Designing a Helical Minibinder Against an Acyltransferase: A Case Study

The target is acyl-[acyl-carrier-protein]--UDP-N-acetylglucosamine O-acyltransferase from a Pseudomonadota bacterium.

Target sequence: MGNDNWIMAYVHIAHDCQVGNNTIFANNTTLGGHVEVGDNVIFGGFSGAHQFCKIGAHSFLGMYSGVARDLPPYVIVMGQPAEPRGINPLGFKKKRFLKGSNKEH

Starting binder sequence: QHPLFEDEDESPEERFVLAFLQELFDIIEQLKSKGDPDDPTARRNINYALNLLEAVLENYGFDSAEFKAFKKRLKKLKKQ

Modelled complex:
């Protein structure tokens, strides 16, 4: 288990998992065995990962989302089964053209 | 493609973003309520989540009242 991780109640991290730094595990998150979690991953409540999955850094798993395959870094998954729904924008330049809006930021 | 003739008040993309913002706010509130504000771990995790929240709000520019309400919530939350 790396440093600066926040683990809420009822989190289960099975055997042989490798967890990076600065992660957040909301309530009732469950990892199968041999799961690898990158830095700055956020697990929403009741989310989880199947054994042997690799969760890329800066990814987010939405509430109730269970993943059964590796996630690349900076991916937002939501739903059950978990589906990629977006990209963590912390990996981008802030400003870009806003869809369907005025010049508001 | 065929217009939806106002079947929905918001696009699927906006629904996803609003849901994500709500989940992230809930996580931040839990971190703030359970964490020691002087604990470096609590501060780092809260700050990362706040930065993510801000980046999402800046990356999208929906006009809905709900979206604008999240912008106000963020400003208030950052002053705490």
């Amino acid at each position: 288990m790396g440093n600066d991780n926040w683990i809420m109640a009822y989190v289960h991290i099975a055997h042989d998992c490798q967890v990076g730094n600065n992660t957040i595990f909301a309530n009732n998150t469950t990892l199968g065995g041999h799961v690898e979690v990158g830095d700055n991953v956020i697990f929403g409540g009741f989310s989880g990962a199947h054994q042997f999955c690799k969760i890329g850094a800066h990814s987010f798993l939405g509430m109730y989302s269970g993943v059964a395959r590796d996630l690349p870094p900076y991916v937002i998954v939501m739903g059950q089964p978990a589906e990629p729904r977006g990209i963590n924008p912390l990996g981008f330049k802030k400003k870009r053209f806003l869809k369907g809006s005025n010049k508001e930021h | 493609q065929h217009p939806l003739f106002e079947d929905e008040d918001e696009s699927p993309e906006e629904r996803f973003v609003l849901a994500f913002l709500q989940e992230l706010f809930d996580i931040i509130e839990q971190l703030k309520s359970k964490g020691d504000p002087d604990d470096p771990t609590a501060r780092r995790n809260i700050n990362y989540a706040l930065n993510l929240l801000e980046a999402v709000l800046e990356n999208y520019g929906f006009d809905s009242a709900e979206f604008k309400a999240f912008k106000k919530r963020l400003k208030k939350l950052k002053k705490q």

Every structure and every binding outcome described here is a prediction computed from modelled complexes of target and binder; none has been measured.

The first mutant carries the edit Y48M, in the binder's helix 2. In the starting design, Y48 lies against the target's N40, I42, H58 and L90 and hydrogen-bonds to H58 and N88. The Y48M variant's affinity for the target is estimated to be far lower than that of the starting design, which remains the best design so far. The model gives M48 no reliable position against the target. Methionine is flexible and nonpolar; it has neither the aromatic ring nor the hydroxyl of tyrosine, and the loss of both probably explains the large drop.

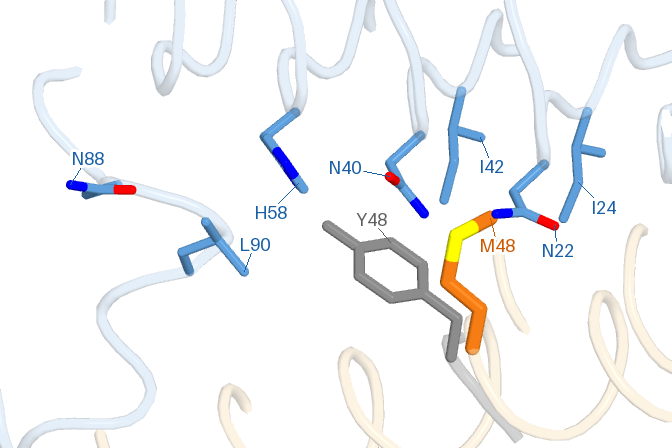
Close-up of Y48M, with the old side chain in gray, the new one in orange and the target's N22, I24, N40, I42, H58, N88 and L90 in blue. Throughout, dashed lines are the polar contacts of just the one model drawn; the description keeps to bonds found in a majority of the models.

The next mutant, again built on the starting design, carries A55L. A55 is a small residue in helix 2 that rests on the target's P89 and L90. Upon A55L, the complex with the target is predicted to form less readily, and the edit is dropped. L55 still touches both P89 and L90, but contacts are lost elsewhere: the binder's F16 no longer meets G86, I27 no longer meets F60, and V56 no longer meets P89. The likely reason is size, with the larger side chain crowding a close contact and disturbing its neighbours.

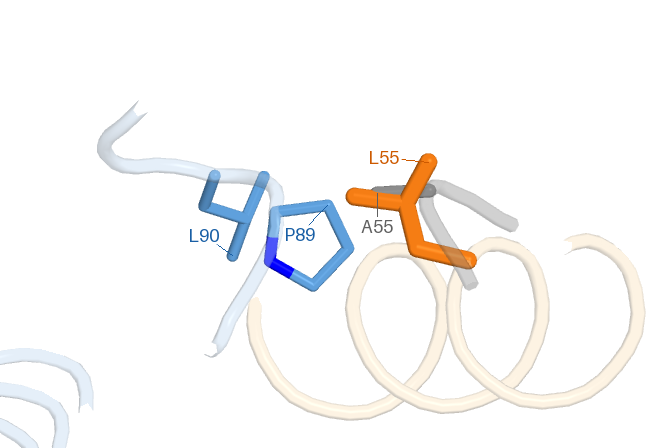
Close-up of A55L beside the target's P89 and L90.

E23M changes a residue in helix 1. E23 sits over the target's G62 and M63, and its side chain hydrogen-bonds to the backbone of M63. With E23M, binding is predicted to come out far weaker than for the best design so far, which is still the starting design. M23 has no dependable placement in the model. Methionine's side chain cannot replace the hydrogen bond that glutamate makes, and this is the probable cause.

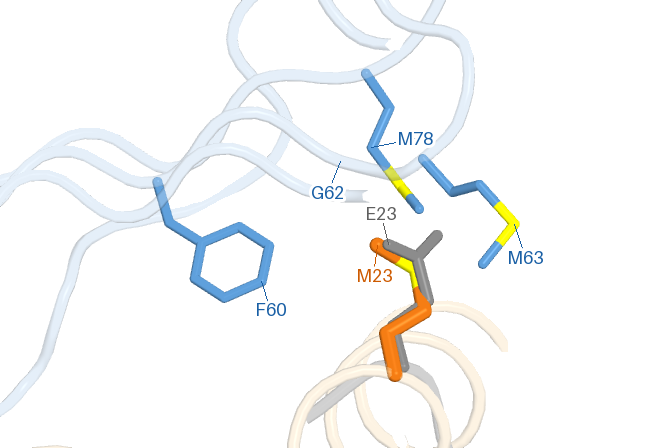
Close-up of E23M near the target's F60, G62, M63 and M78.

V56W places a large aromatic residue in helix 2, where V56 rests on the target's P89. The V56W variant's affinity for the target is estimated to be lower than that of the best design so far, and the edit is not kept. W56 holds P89 and adds I76. Other binder residues gain contacts too: F20 with G62, I27 with A26, and E23 through a hydrogen bond to the backbone of G45. In exchange, F16 loses G86 and L31 loses I24. A count of what is touched would not predict this result; perhaps the bulk of tryptophan shifts the helices away from a better fit.

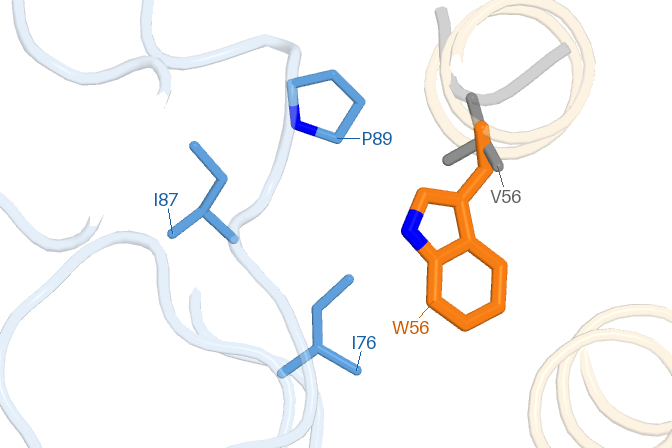
Close-up of V56W with the target's I76, I87 and P89.

A mutant with three edits follows, A19S + N45M + A55R. In the starting design A19, in helix 1, only grazes the target's M78. N45, in helix 2, lies against I24 and its side chain hydrogen-bonds to the backbone of D4. A55, also in helix 2, rests on P89 and L90. Upon A19S + N45M + A55R, the complex is predicted to form less readily, so the starting design stands. None of the three new side chains is placed with confidence. R55 brings length and positive charge to a spot where a small nonpolar residue had sat, which may contribute, but the edits came together and the blame cannot be divided among them.

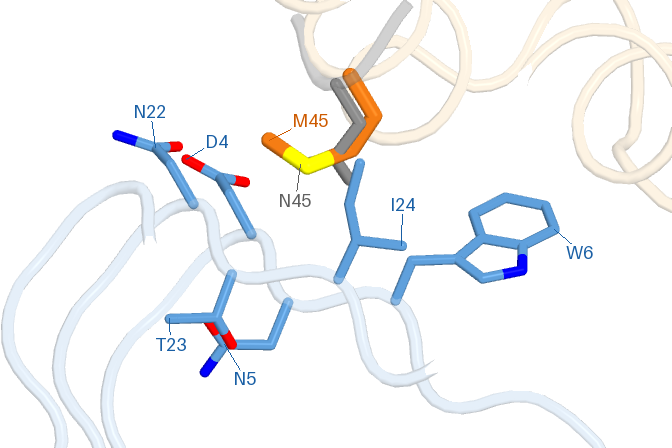
Close-up of N45M, one of the three edits, near the target's D4, N5, W6, N22, T23 and I24.

L31F exchanges one nonpolar residue for another in helix 1. L31 nestles among the target's W6, M8 and I24. With L31F, binding is predicted to come out weaker than for the best design so far, and L31 is retained. The model cannot settle F31 into a definite position. Both residues are nonpolar, so the difference probably lies in size and shape: the broad, rigid ring seems not to fit where the leucine did.

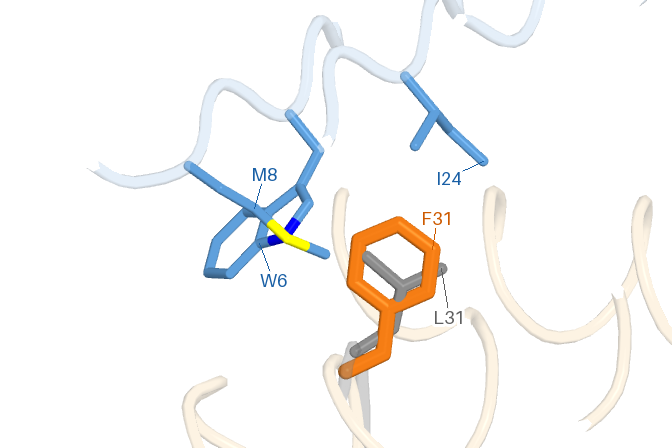
Close-up of L31F among the target's W6, M8 and I24.

N59Q lengthens a polar side chain near the end of helix 2, where N59 rests on the target's P89. The N59Q variant's affinity for the target is estimated to be close to that of the best design so far, and the starting design is carried on unchanged. Q59 keeps only a faint touch on P89, while the binder's neighbouring E58 gains a salt bridge with the target's K93. The weakened contact and the new one may offset each other.

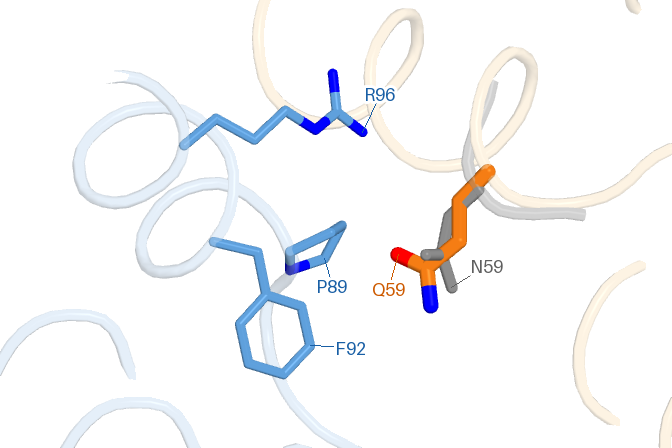
Close-up of N59Q near the target's P89, F92 and R96.

T41S + Y48S + Y60H is another triple mutant. T41, at the start of helix 2, touches the target's D4 and hydrogen-bonds to it. Y48 makes the contacts already described with N40, I42, H58, N88 and L90. Y60, in a loop, has no steady contact with the target. Upon T41S + Y48S + Y60H, the complex is predicted to form far less readily, and none of the edits is kept. No new side chain takes up a trustworthy position. Serine at 48 is much smaller than tyrosine and has no ring to cover the nonpolar surface, so its part in the loss is plausible, though the trial does not isolate it.

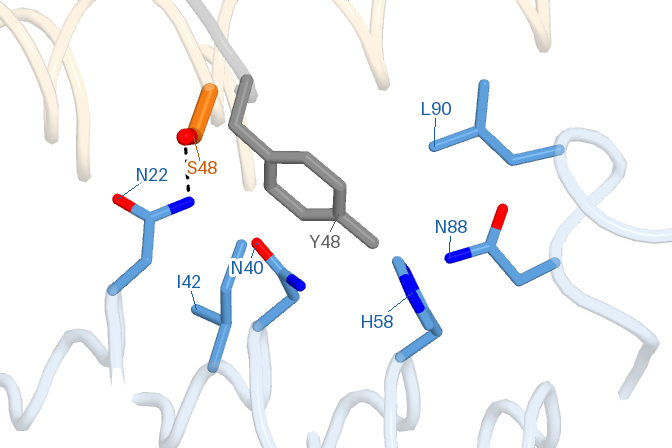
Close-up of Y48S, one of the three edits, with the target's N22, N40, I42, H58, N88 and L90.

K34E reverses a charge near the end of helix 1. K34 has only slight contact with the target's W6 and N27. With K34E, binding is predicted to come out stronger than for the starting design, and K34E becomes the best design so far. E34 also has only slight contact, now with W6 and M8. Contacts this faint do not explain the gain; the change of charge may matter more than any one touch.

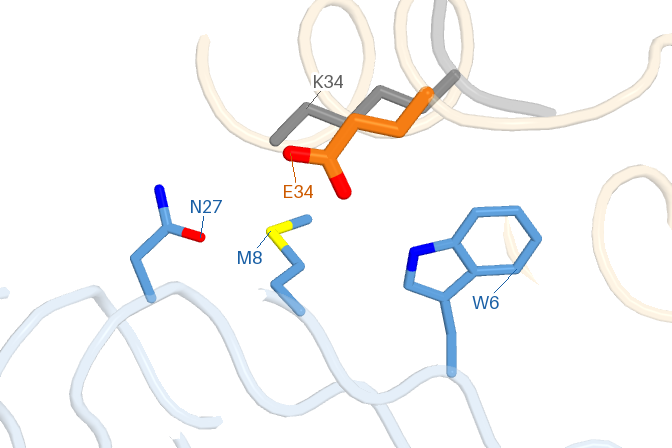
Close-up of K34E near the target's W6, M8 and N27.

The next mutant starts from the K34E design and carries E34K + N51D + E58P. The first edit restores the original lysine in helix 1. The other two are in helix 2, where N51 lightly touches the target's L90 and E58 has no steady contact. The affinity of the E34K + N51D + E58P variant is estimated to be far lower than that of the best design so far, and E34, N51 and E58 all stay. K34 just reaches W6, D51 presses on L90, and P58 still touches nothing steadily, while N59 loses P89. Proline fits poorly inside a helix, so E58P may have distorted this one, but the three edits cannot be separated.

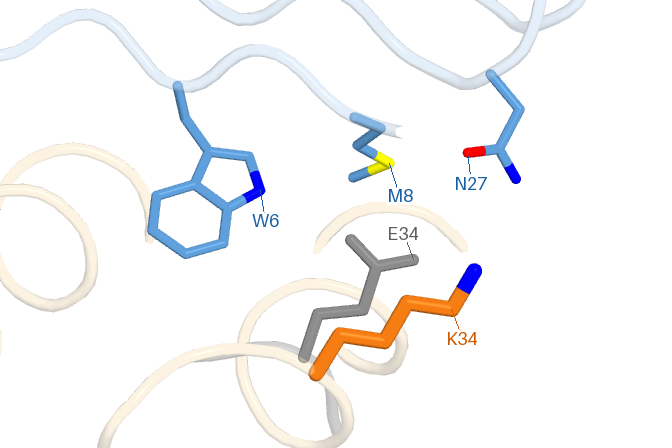
Close-up of E34K, one of the three edits, near the target's W6, M8 and N27.

A19E puts a longer, negatively charged residue in helix 1, where A19 barely meets the target's M78. Upon A19E, the complex with the target is predicted to form more readily, and the best design so far now carries K34E and A19E. E19 makes light contact with M78 and R85, while the binder's N59 loses its firm hold on P89. The plausible benefit is charge, since a glutamate near the positive R85 should be favourable even without a firm contact.

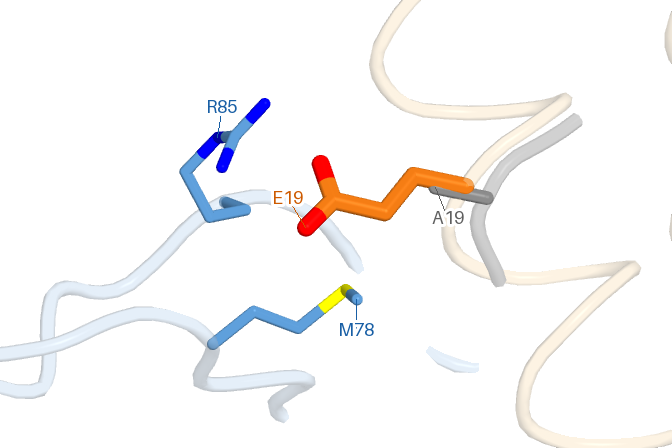
Close-up of A19E beside the target's M78 and R85.

F16M is tried on this design. F16, in helix 1, covers the target's I76, M78, R85 and G86. With F16M, binding is predicted to come out far weaker than for the best design so far, and F16 is kept. M16 still meets R85 but no longer I76, M78 or G86, and the binder's E23 loses a contact with M78. The lost nonpolar contacts, once made by a broad aromatic ring, are a reasonable explanation as far as this mutant goes.

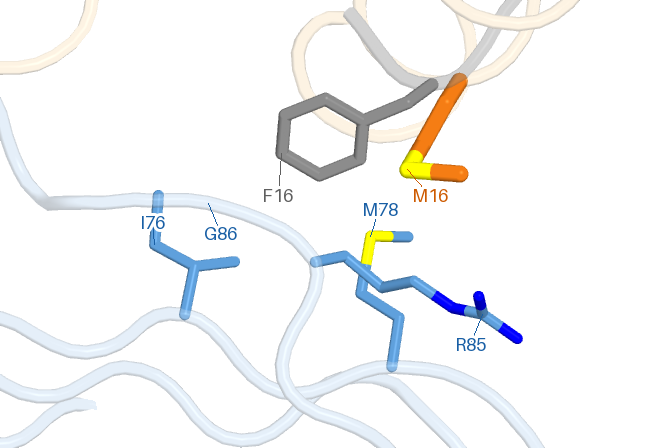
Close-up of F16M against the target's I76, M78, R85 and G86.

E34V returns to position 34 in helix 1, where the glutamate lightly touches the target's W6 and M8. The E34V variant's affinity for the target is estimated to be lower than that of the best design so far, and E34 remains. V34 has only a faint contact with W6. Valine removes the negative charge and gains no firm nonpolar contact in return, which may be why it falls short.

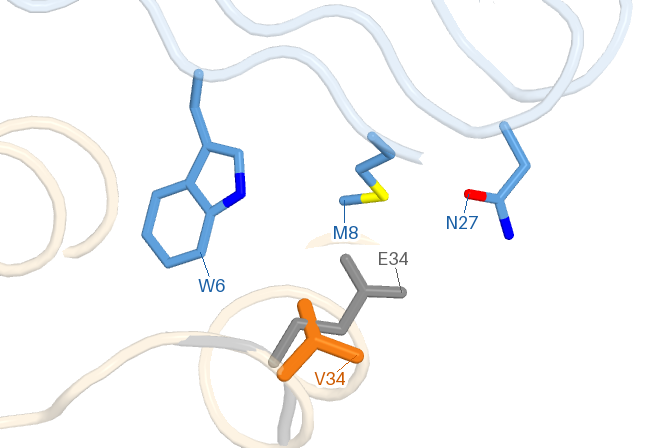
Close-up of E34V near the target's W6, M8 and N27.

Y48F is the most delicate test of position 48, because phenylalanine keeps the ring of tyrosine and lacks only its hydroxyl. The tyrosine in helix 2 still lies against the target's N40, I42, H58 and L90 and hydrogen-bonds to H58 and N88. Upon Y48F, the complex is predicted to form far less readily, and the tyrosine stays. F48 is not positioned with any certainty. Since the ring is retained, the loss points to the hydroxyl and its hydrogen bonds as essential in the model.

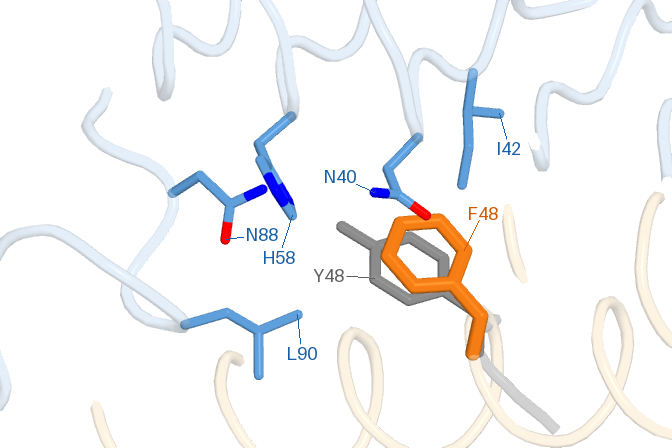
Close-up of Y48F with the target's N40, I42, H58, N88 and L90.

N45L tests a nonpolar residue in helix 2. N45 lies against the target's I24, and its side chain hydrogen-bonds to the backbone of D4. With N45L, binding is predicted to come out stronger than for the best design so far, and N45L joins K34E and A19E. L45 gives up the hydrogen bond and settles against W6, N22 and I24. Nearby, the binder's I27 reaches I24, and E34 now both touches W6 and hydrogen-bonds to it; A55 loses L90. A nonpolar side chain probably suits the surface formed by W6 and I24 better than a polar one.

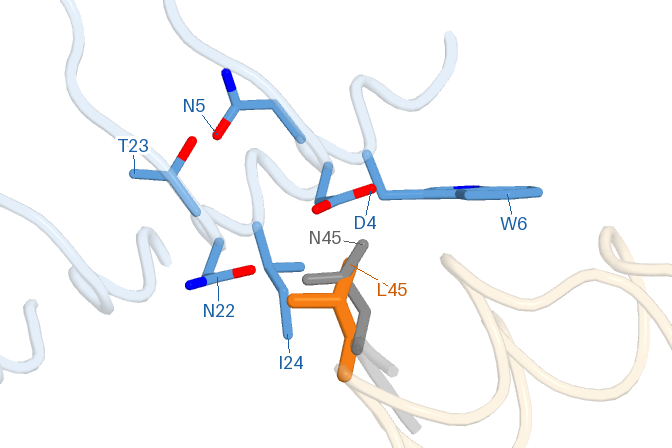
Close-up of N45L among the target's D4, N5, W6, N22, T23 and I24.

E23Q + L31I + N59L changes three positions at once. In helix 1, E23 touches the target's G62, M63 and M78 and its side chain hydrogen-bonds to the backbone of M63, while L31 lies against W6, M8 and I24. In helix 2, N59 only brushes P89. The affinity of the E23Q + L31I + N59L variant is estimated to be higher than that of the best design so far, and all three edits are carried forward. Q23 keeps the hydrogen bond, G62 and M63 but loses M78. I31 keeps W6 and I24 but loses M8. L59 rests firmly on P89, and I27 loses F60. The firmer nonpolar contact at 59 is one possible source of the gain, but no single edit can be credited.

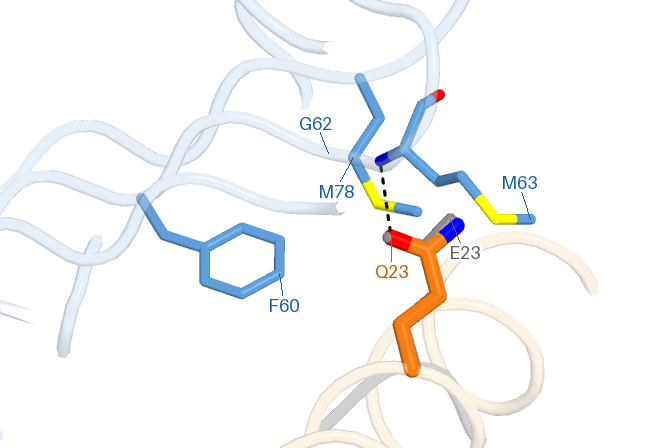
Close-up of E23Q, one of the three edits, near the target's F60, G62, M63 and M78.

Q30E adds a negative charge in the middle of the interface. Q30, in helix 1, lies against the target's M8. Upon Q30E, the complex is predicted to form about as readily as before, and Q30 is kept. E30 maintains the contact with M8, though the binder's F20 loses M78. The two side chains are nearly the same size, which may be why the exchange matters so little.

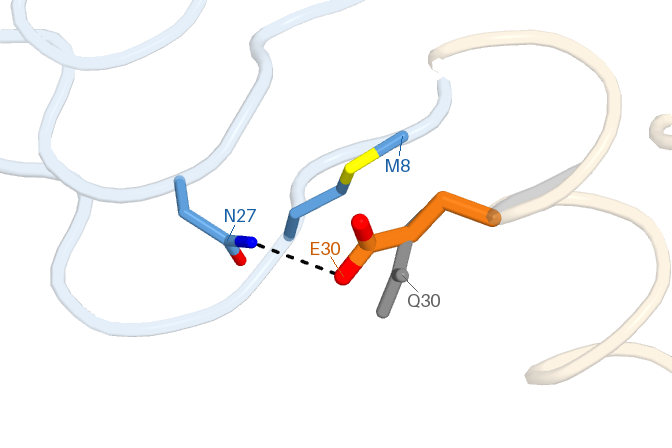
Close-up of Q30E near the target's M8 and N27.

E34A trims position 34 to a small side chain. In the current best design, E34 touches the target's W6 and hydrogen-bonds to it. With E34A, binding is predicted to come out about equal to the best design so far, and the glutamate stays. A34 barely reaches W6, and the binder's D39 loses its own contact with W6. The lost contacts would suggest a penalty, yet none is predicted, so the hydrogen bond seems to add little in this design.

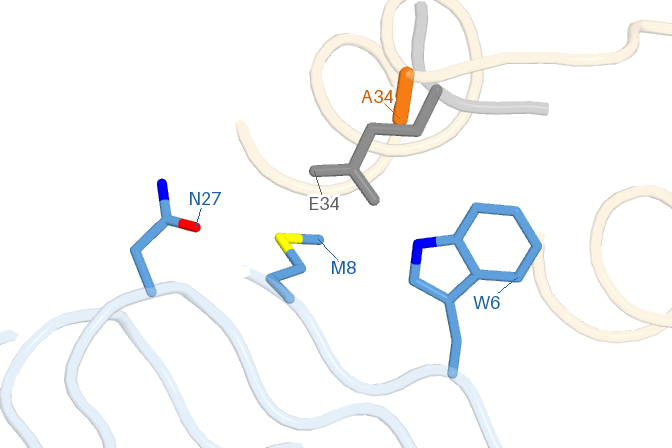
Close-up of E34A near the target's W6, M8 and N27.

F16S replaces a large aromatic residue in helix 1 with a small polar one. F16 covers the target's I76, M78, R85 and G86. The F16S variant's affinity for the target is estimated to be close to that of the best design so far, and F16 is kept. S16 hydrogen-bonds to R85 but makes none of the other contacts. That bond may compensate in part, but the contacts do not explain why serine is tolerated here when methionine, tried on an earlier design, is predicted to be so damaging.

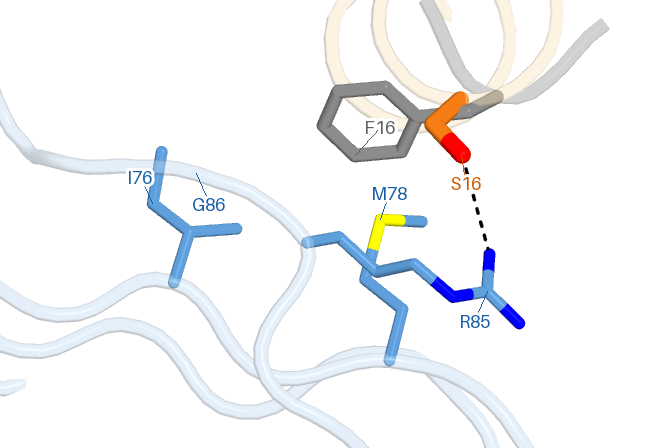
Close-up of F16S against the target's I76, M78, R85 and G86.

The best design overall is therefore the one that combines K34E, A19E, N45L, E23Q, L31I and N59L. Its binding is predicted to be far stronger than that of the starting design.

Final binder sequence: QHPLFEDEDESPEERFVLEFLQQLFDIIEQIKSEGDPDDPTARRLINYALNLLEAVLELYGFDSAEFKAFKKRLKKLKKQ

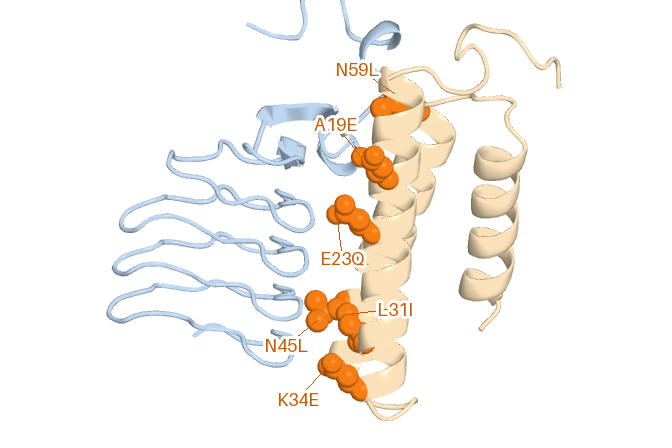
The whole final complex, with the target in pale blue, the binder in pale orange and the side chains that differ from the start as orange spheres.

What the predictions favor for this target is a pair of helices that presents a few exacting side chains among more forgiving ones. The clearest requirement is a tyrosine at binder position 48, set among the target's N40, I42, H58, N88 and L90. Methionine and phenylalanine both cost a great deal there, and a triple mutant with serine fares no better. The position appears to need both a ring and a hydroxyl.

Position 23, over the target's G62 and M63, favors a side chain that can hydrogen-bond to the backbone of M63. Glutamate and glutamine both do so, although glutamine was tested only alongside other edits; methionine is to be avoided. Position 45 favors leucine, which meets W6, N22 and I24. Methionine there appeared only within a weaker triple mutant, so it is not ruled out. Position 31, beside W6 and I24, accepts leucine and, in company with other edits, isoleucine, but phenylalanine is disfavored.

Around the target's P89, fit matters more than bulk. Alanine at 55 and valine at 56 are preferred to leucine and tryptophan respectively, and arginine at 55 belongs to a mutant that lost ground. At 59, asparagine and glutamine are about equal, and leucine is part of a successful combination.

Charge deserves attention at the edges. Glutamate at 19, near R85, is favored over alanine. At 34, glutamate improves on lysine and valine, yet alanine later does about as well, so a negative charge there is helpful but not strictly required. Position 30 accepts glutamine or glutamate against M8. Position 16 remains unsettled: phenylalanine is a sound choice, serine seems tolerable in the final design, and methionine is best avoided.